# Side-chain replacements in a nanobody modelled against a Barnesiella pentapeptide repeat protein

A loop phenylalanine, flanked in sequence by glutamine and serine, is a distinctive feature of the site examined on this pentapeptide repeat-containing protein from Barnesiella. The site consists mostly of loops and mixes hydrophobic, basic and acidic side chains. All structures and binding outcomes described here were computed, and none was measured in an experiment.

Target sequence, possibly a single domain of the protein: MKEDLKYKGVDFSDIESDREFYGCTFEECSFARVKLTNVLFSRCEFIRCDFSLCKIYGVSFQDVRFVGCKMLGVDFTGCKGLLSSFDFEKCLLQFSSFIGMKLKSCNFIDCNLEEADFTECNLAEANFDRAVLNRTVFFHTNLEQADFSTAIGYEIDPRHNSLRKA

Starting nanobody (VHH): QVQLVESGGGLVQPGGSLRLSCAASGFTVSDAYMNWYRQVPGQGLEWVTSIDDDGDAYYADSVKGRFTVSRDNPKSTVSLQMNSLKPEDTGVYYCMALVLSSSLSRHWGQGTQVTVSS

A model of the two together, with the target as the first chain:
Amino acid sequence: MKEDLKYKGVDFSDIESDREFYGCTFEECSFARVKLTNVLFSRCEFIRCDFSLCKIYGVSFQDVRFVGCKMLGVDFTGCKGLLSSFDFEKCLLQFSSFIGMKLKSCNFIDCNLEEADFTECNLAEANFDRAVLNRTVFFHTNLEQADFSTAIGYEIDPRHNSLRKA
Amino acid sequence: QVQLVESGGGLVQPGGSLRLSCAASGFTVSDAYMNWYRQVPGQGLEWVTSIDDDGDAYYADSVKGRFTVSRDNPKSTVSLQMNSLKPEDTGVYYCMALVLSSSLSRHWGQGTQVTVSS
């Protein structure tokens, strides 16, 4: 168990499974292509970290914030979704997957979500302020009251999505 | 052109077994993360299993111990062996590839129906 630590410029390629981090800050760290088997992050902040192609199967993110992270191709559907809560600001999330996740009120502020997959998500009240949504998949997605006012590139079929007050 | 074609679905009794196959073309399966998802009637699309480019396999809790994913590089296929099948395993099973070329790309198959019913 690691508590209230600050990591800067660390490569986590050899992280042990079942490791727990509480209140930690990760700045300019690499998790790219790492296998984070059953790792817990609680009340952690990731600043300018690289998670591209990170394998997060069984990982729990509890009250986590990602700022300026590169997260290409991350499959969030493999994490412990019921226990996970997170927000994104200025992140590169191209080709990430959130299929079937409960992301009510989640922030995707100033994020590149090109080709991200939100099929069957609950994104009610989600914030897409300044998000790039080119070819982002919304299919059977609850987008009620979601904020797209400054987002670009989205195509959302109202026959397949809930868009009330969006 | 990348293509994924699933096969091996069918009707099976509870407790039975099926083996699904995903035939891949247009890329090298060892250069991709290969995935199985399922669409359960009246429920959402859910992740089932993945096999990464190193050949490591990952499973949803609901199928762990009953399902085994494997990869056959010479045949360009990924297989899903499903044992001890339950009615709740009924659904359309989709193969999906995240191809790790110089640009990432995501590709879905058309699905194969699995029905577990007495």

Residues are numbered sequentially along each chain, not by an antibody scheme. In the starting model, the binder's CDR2 aspartates paired with target R33, K35 and K55, while its CDR3 lay against target L53, L72 and F95. Binder framework residues reached target Y57 and I99. Each candidate carried one binder replacement and was compared with the current lead, initially the starting nanobody.

## 1. Y58F

Under the Y58F variant, interaction with the target was predicted to be essentially unaffected. In CDR2, the tyrosine had rested against target Y57, and the phenylalanine kept that contact while also touching target K35 and K55. Elsewhere, binder D54 lost its salt bridge to target K35, and binder L104 lost contact with target L53. The hydroxyl therefore appeared dispensable, and the starting design remained the current lead.

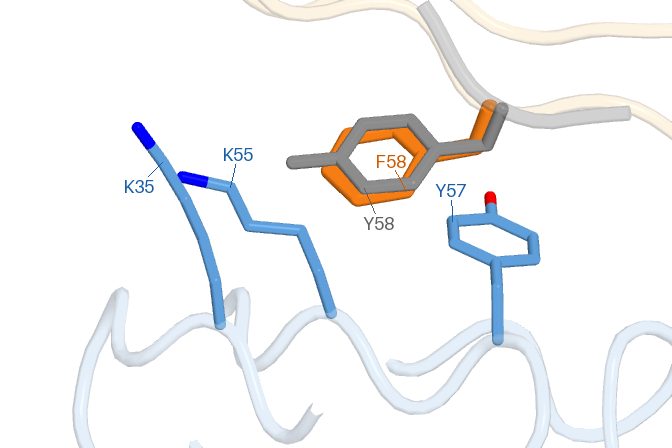
Y58F beside target K35, K55 and Y57, with the old side chain in gray, the new one in orange and target residues in blue. Only one of the repeated predictions is pictured each time, with dashes for its possible hydrogen bonds; the text goes by what most predictions agree on, which may be fewer bonds.

## 2. D52W

As long as D52W was included, the binder was expected to outbind the current lead. This CDR2 aspartate had formed salt bridges with target K35 and K55, whereas tryptophan lay against target L53, K55 and Y57. Binder Y33 gave up its hydrogen bond to the target L53 backbone and its packing against K55, and instead touched and hydrogen-bonded to target D75. Binder W47 gained packing against target T77, while binder D54 lost its bridge to K35.

A broad ring covering leucine, tyrosine and the aliphatic stem of lysine plausibly offered more than the lost charge pairs, particularly with other aspartates still nearby. D52W was carried forward.

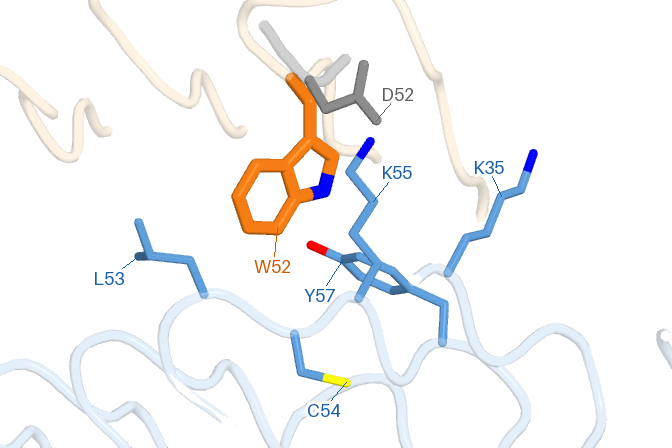
D52W with target K35, L53, C54, K55 and Y57.

## 3. D54S

With D54S in place, the binder fell far below the current lead in the prediction. The CDR2 aspartate had paired with target K55, and the serine variant could not be placed reliably on the target. Serine is shorter and uncharged, so loss of the salt bridge was a plausible cause. The replacement was dropped.

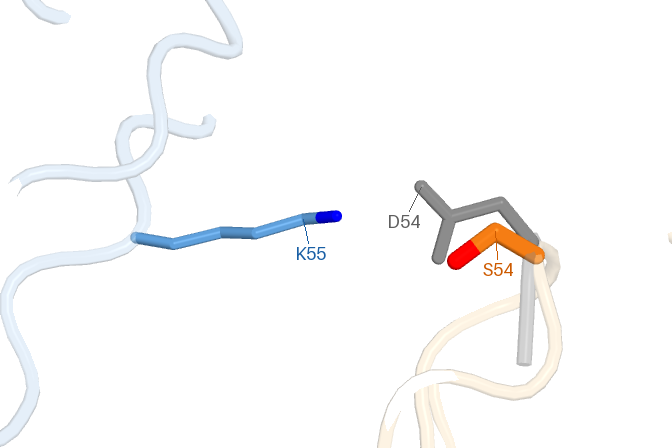
D54S laid onto the earlier design's pose, with target K55.

## 4. D54E

The D54E replacement severely compromised predicted affinity for the target. Glutamate preserved the charge that had paired with target K55, yet no dependable binding arrangement emerged. Together with the serine result, this suggested that the position needed both the charge and the reach of aspartate, or its particular effect on loop shape. D54 was retained.

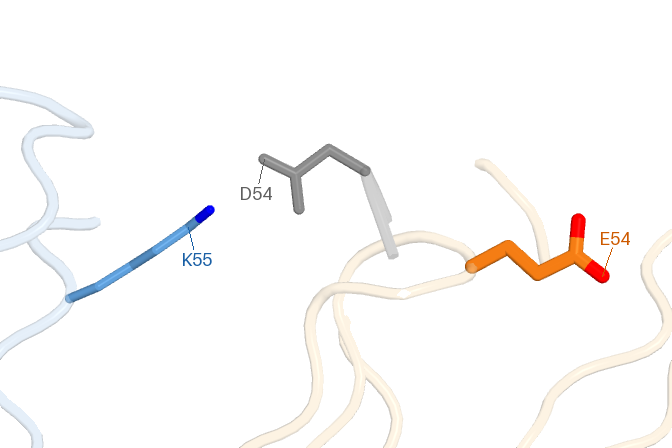
D54E superimposed on the earlier design's pose, next to target K55.

## 5. L98R

Under the L98R variant, modelled interaction with the target was about as favourable as before. The CDR3 leucine had leaned on target F95, whereas arginine hydrogen-bonded to that residue's backbone. Binder R106 gained packing and a salt bridge with target D117, and binder Y33 lost its packing against target D75. These gains and losses apparently balanced, and L98R was not adopted.

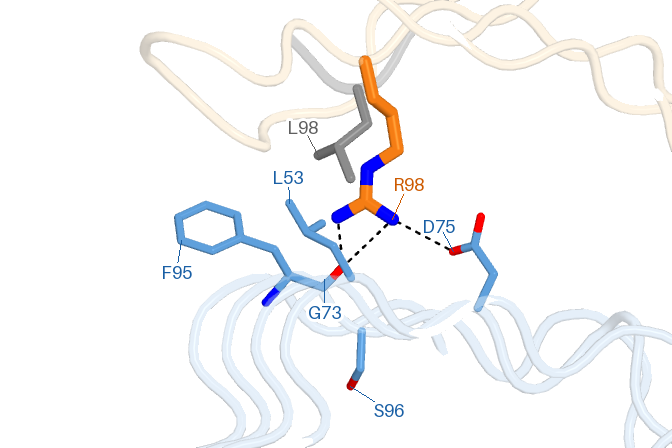
L98R with target L53, G73, D75, F95 and S96.

## 6. L98Q

As long as L98Q was included, the binder was predicted to underperform the current lead by a wide margin. The glutamine variant had no trustworthy pose to compare with leucine's contact on target F95. Polarity alone could not be blamed, since arginine had been tolerated. Glutamine may have offered neither the hydrophobic surface of leucine nor the reach of arginine, and L98 stayed.

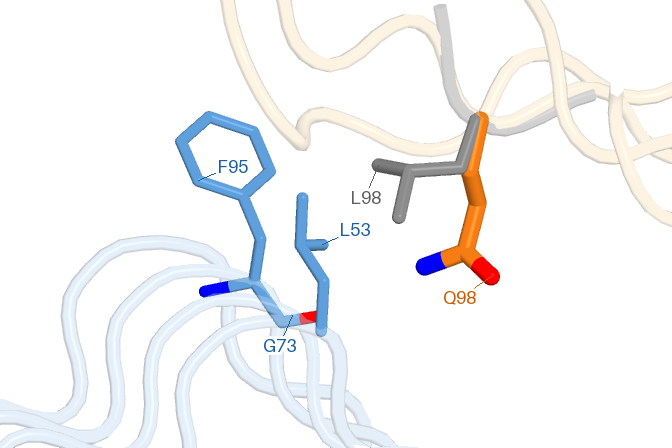
L98Q placed on the earlier design's pose, with target L53, G73 and F95.

## 7. W52G

With W52G in place, the binder performed far worse in the model than the current lead. Glycine removed the ring that had covered target L53, K55 and Y57, and the complex was no longer predicted with confidence. It supplied neither tryptophan's surface nor the original aspartate's charge, and may also have loosened CDR2. W52 was kept.

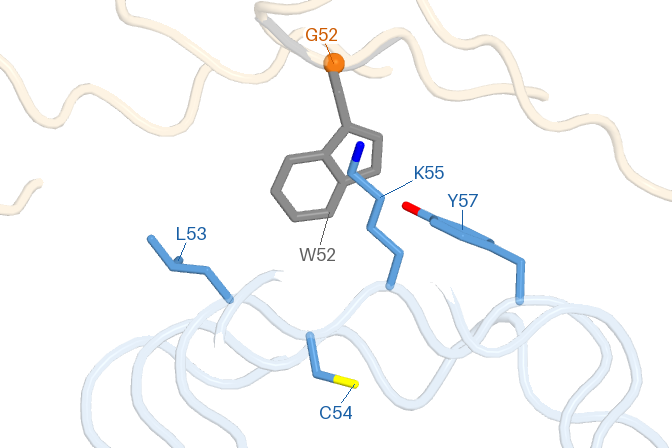
W52G overlaid on the earlier design's pose, with target L53, C54, K55 and Y57.

## 8. R106S

The R106S replacement sharply reduced computed affinity for the target. This CDR3 arginine had lain against target F95 while hydrogen-bonding to the backbones of target F95, S96 and E115. No reliable complex was obtained with serine, which was probably too short to serve either role. The current lead was unchanged.

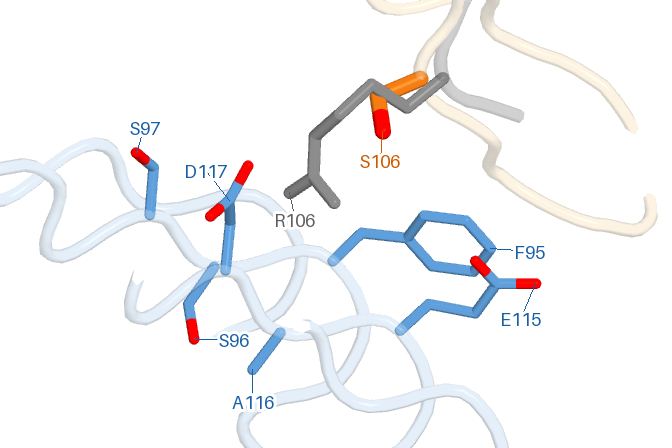
R106S laid onto the earlier design's pose, with target F95, S96, S97, E115, A116 and D117.

## 9. N35L

Under the N35L variant, interaction with the target was predicted to be strongly disfavoured. The CDR1 asparagine had only grazed target Y57 and D75, yet the leucine variant found no convincing placement. Such light contacts did not explain the size of the loss, although a nonpolar group might have been poorly accommodated near the D75 carboxylate. N35 was retained.

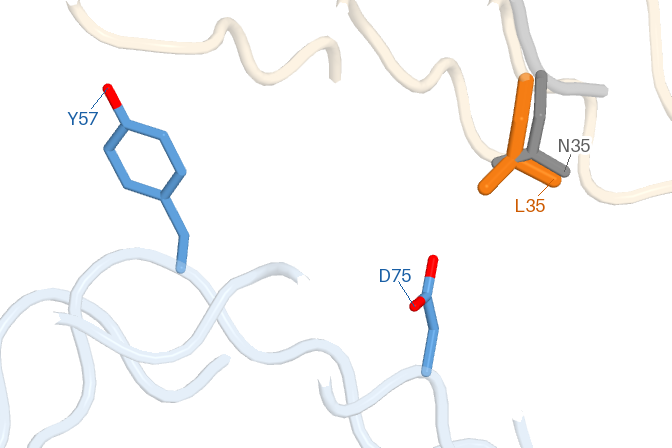
N35L near target Y57 and D75.

## 10. A57T

As long as A57T was included, the binder was expected to bind better than the current lead. Neither alanine nor threonine at this CDR2 position made persistent contact with the target, so the contacts offered no explanation. Threonine favours extended backbones and may have steadied the segment between binder D56 and Y58. The candidate, D52W/A57T, became the current lead.

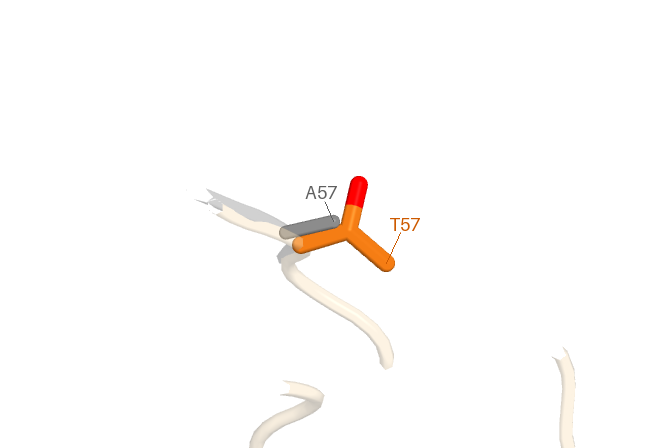
A57T in the binder, with no target residue close enough to be drawn.

## 11. Y33P

With Y33P in place, the binder was modelled as greatly inferior to the current lead. The CDR1 tyrosine had hydrogen-bonded to target Y57 and D75 and rested against D75. Proline made no lasting target contact, and binder L98 also lost its hold on target F95. Removal of the ring and hydroxyl, perhaps compounded by proline's backbone constraint, probably accounted for the decline. Y33 stayed.

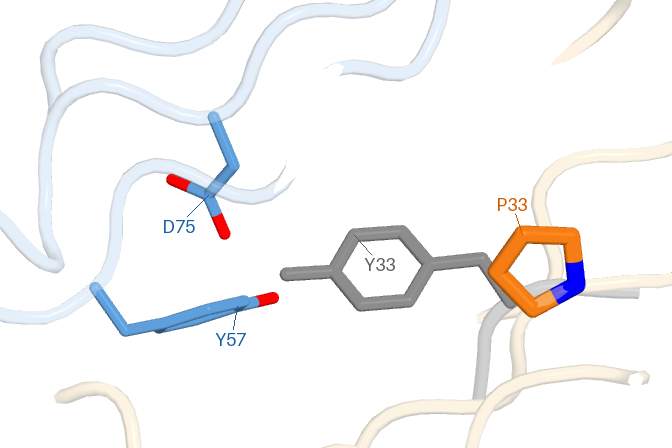
Y33P with target Y57 and D75.

## 12. R106V

The R106V replacement greatly weakened predicted affinity for the target. The variant lacked a credible binding pose. Although valine is hydrophobic, it is short and has no side-chain donor to replace arginine's bonds to the backbones of target F95, S96 and E115. As with serine, loss of that reach was a likely cause, and the replacement was discarded.

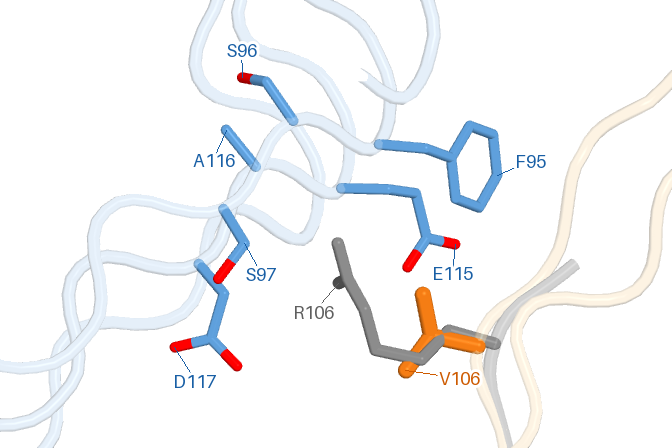
R106V superimposed on the earlier design's pose, with target F95, S96, S97, E115, A116 and D117.

## 13. S105W

Under the S105W variant, computed interaction with the target was heavily disfavoured. The CDR3 serine had only brushed target F95, and the tryptophan variant could not be positioned with confidence. A large ring between binder L104 and R106, both of which contacted F95, may have disturbed the local loop arrangement. S105 was kept.

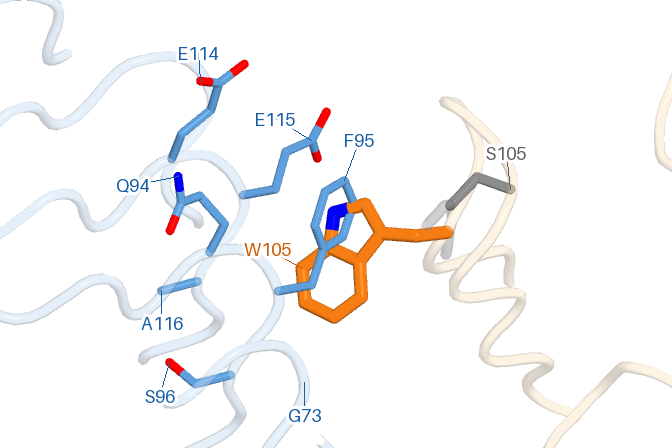
S105W placed on the earlier design's pose, with target G73, Q94, F95, S96, E114, E115 and A116.

## 14. Y58I

As long as Y58I was included, the binder was predicted to trail far behind the current lead. Tyrosine had by now spread across target K35, K55 and Y57, and no dependable complex formed in the model with isoleucine. Because phenylalanine had been tolerated in the starting design, the flat aromatic ring seemed to matter more than hydrophobicity alone. Y58 was retained.

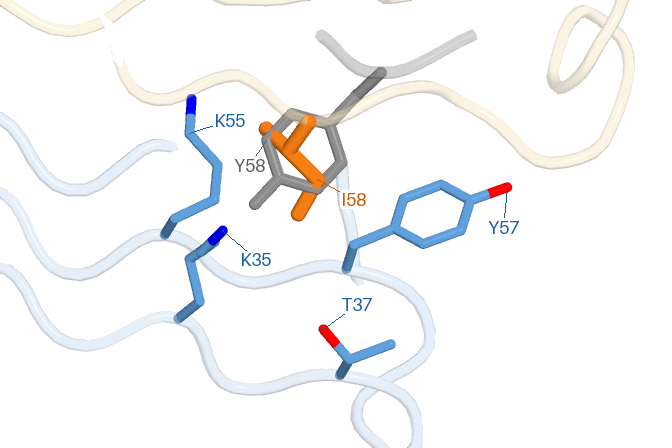
Y58I with target K35, T37, K55 and Y57.

## 15. R106K

With R106K in place, the binder substantially underperformed the current lead in the prediction. Lysine made only glancing contact with target F95, S96, E115 and D117, in place of arginine's backbone hydrogen bonds and packing. Binder L45 also lost its backbone hydrogen bond to target E120. Positive charge was apparently insufficient, which pointed to the planar guanidinium group and its ability to donate hydrogen bonds in several directions. R106 stayed.

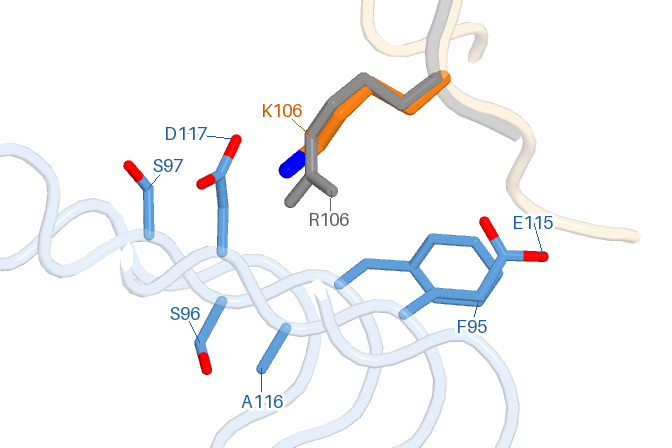
R106K with target F95, S96, S97, E115, A116 and D117.

## 16. S105A

The S105A replacement markedly compromised modelled affinity for the target. No reliable pose was found, a result that serine's faint contact with target F95 did not explain. Since both a small and a large replacement had fared poorly, bulk could not be the whole cause, and the serine hydroxyl may have helped shape CDR3. The replacement was dropped.

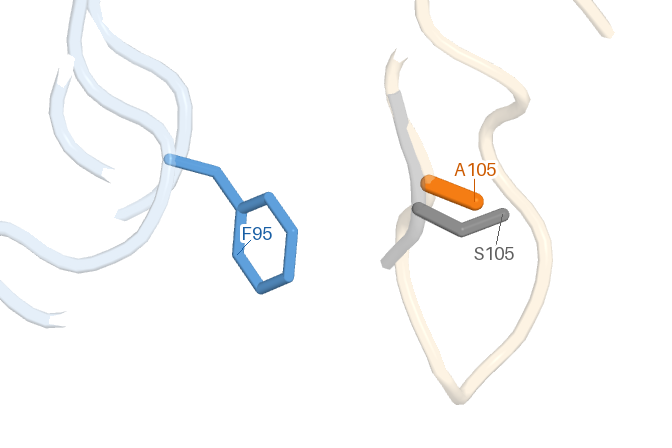
S105A beside target F95.

## Final design and preferences of the site

The best design overall was D52W/A57T. It was predicted to bind far better than the starting nanobody, although its interface was modelled with only moderate confidence.

Final sequence: QVQLVESGGGLVQPGGSLRLSCAASGFTVSDAYMNWYRQVPGQGLEWVTSIWDDGDTYYADSVKGRFTVSRDNPKSTVSLQMNSLKPEDTGVYYCMALVLSSSLSRHWGQGTQVTVSS

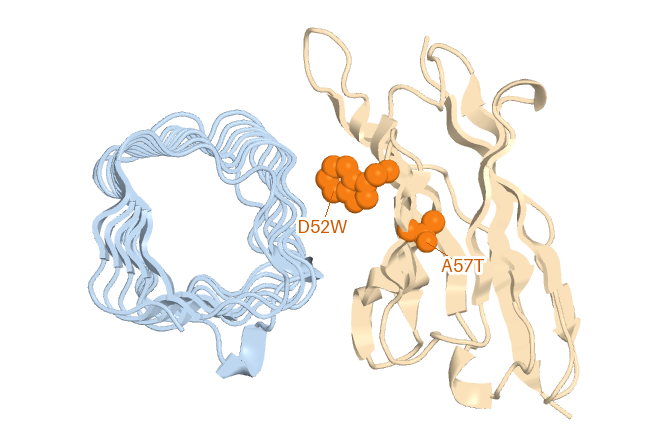
The whole final complex, with the target in pale blue, the binder in pale orange and the side chains that differ from the start as orange spheres.

The predictions favoured aromatic coverage around target K55 and Y57: tryptophan at binder position 52, tyrosine or phenylalanine at 58, and tyrosine at 33, which also reached target D75. Beside these rings, they favoured aspartate at binder position 54 to pair with target K55. At target F95 and its neighbouring backbone, they favoured arginine at binder position 106, supported by leucine or arginine at 98. Threonine at binder position 57 and the original N35 and S105 were also preferred, despite little or no direct contact.

Other contacts in the final model went untested. These included binder D53 and D56 with target R33 and K55, respectively, binder L100 and L104 with the target's L53, L72 and F95 surface, and binder Y37, L45 and W108 around target I99.

The predictions argued against removing the rings at binder positions 33, 52 and 58, placing glutamine at 98, or assuming that a lightly contacting residue was free to change. They also disfavoured swaps that preserved charge but altered geometry, namely glutamate for binder D54 and lysine for binder R106.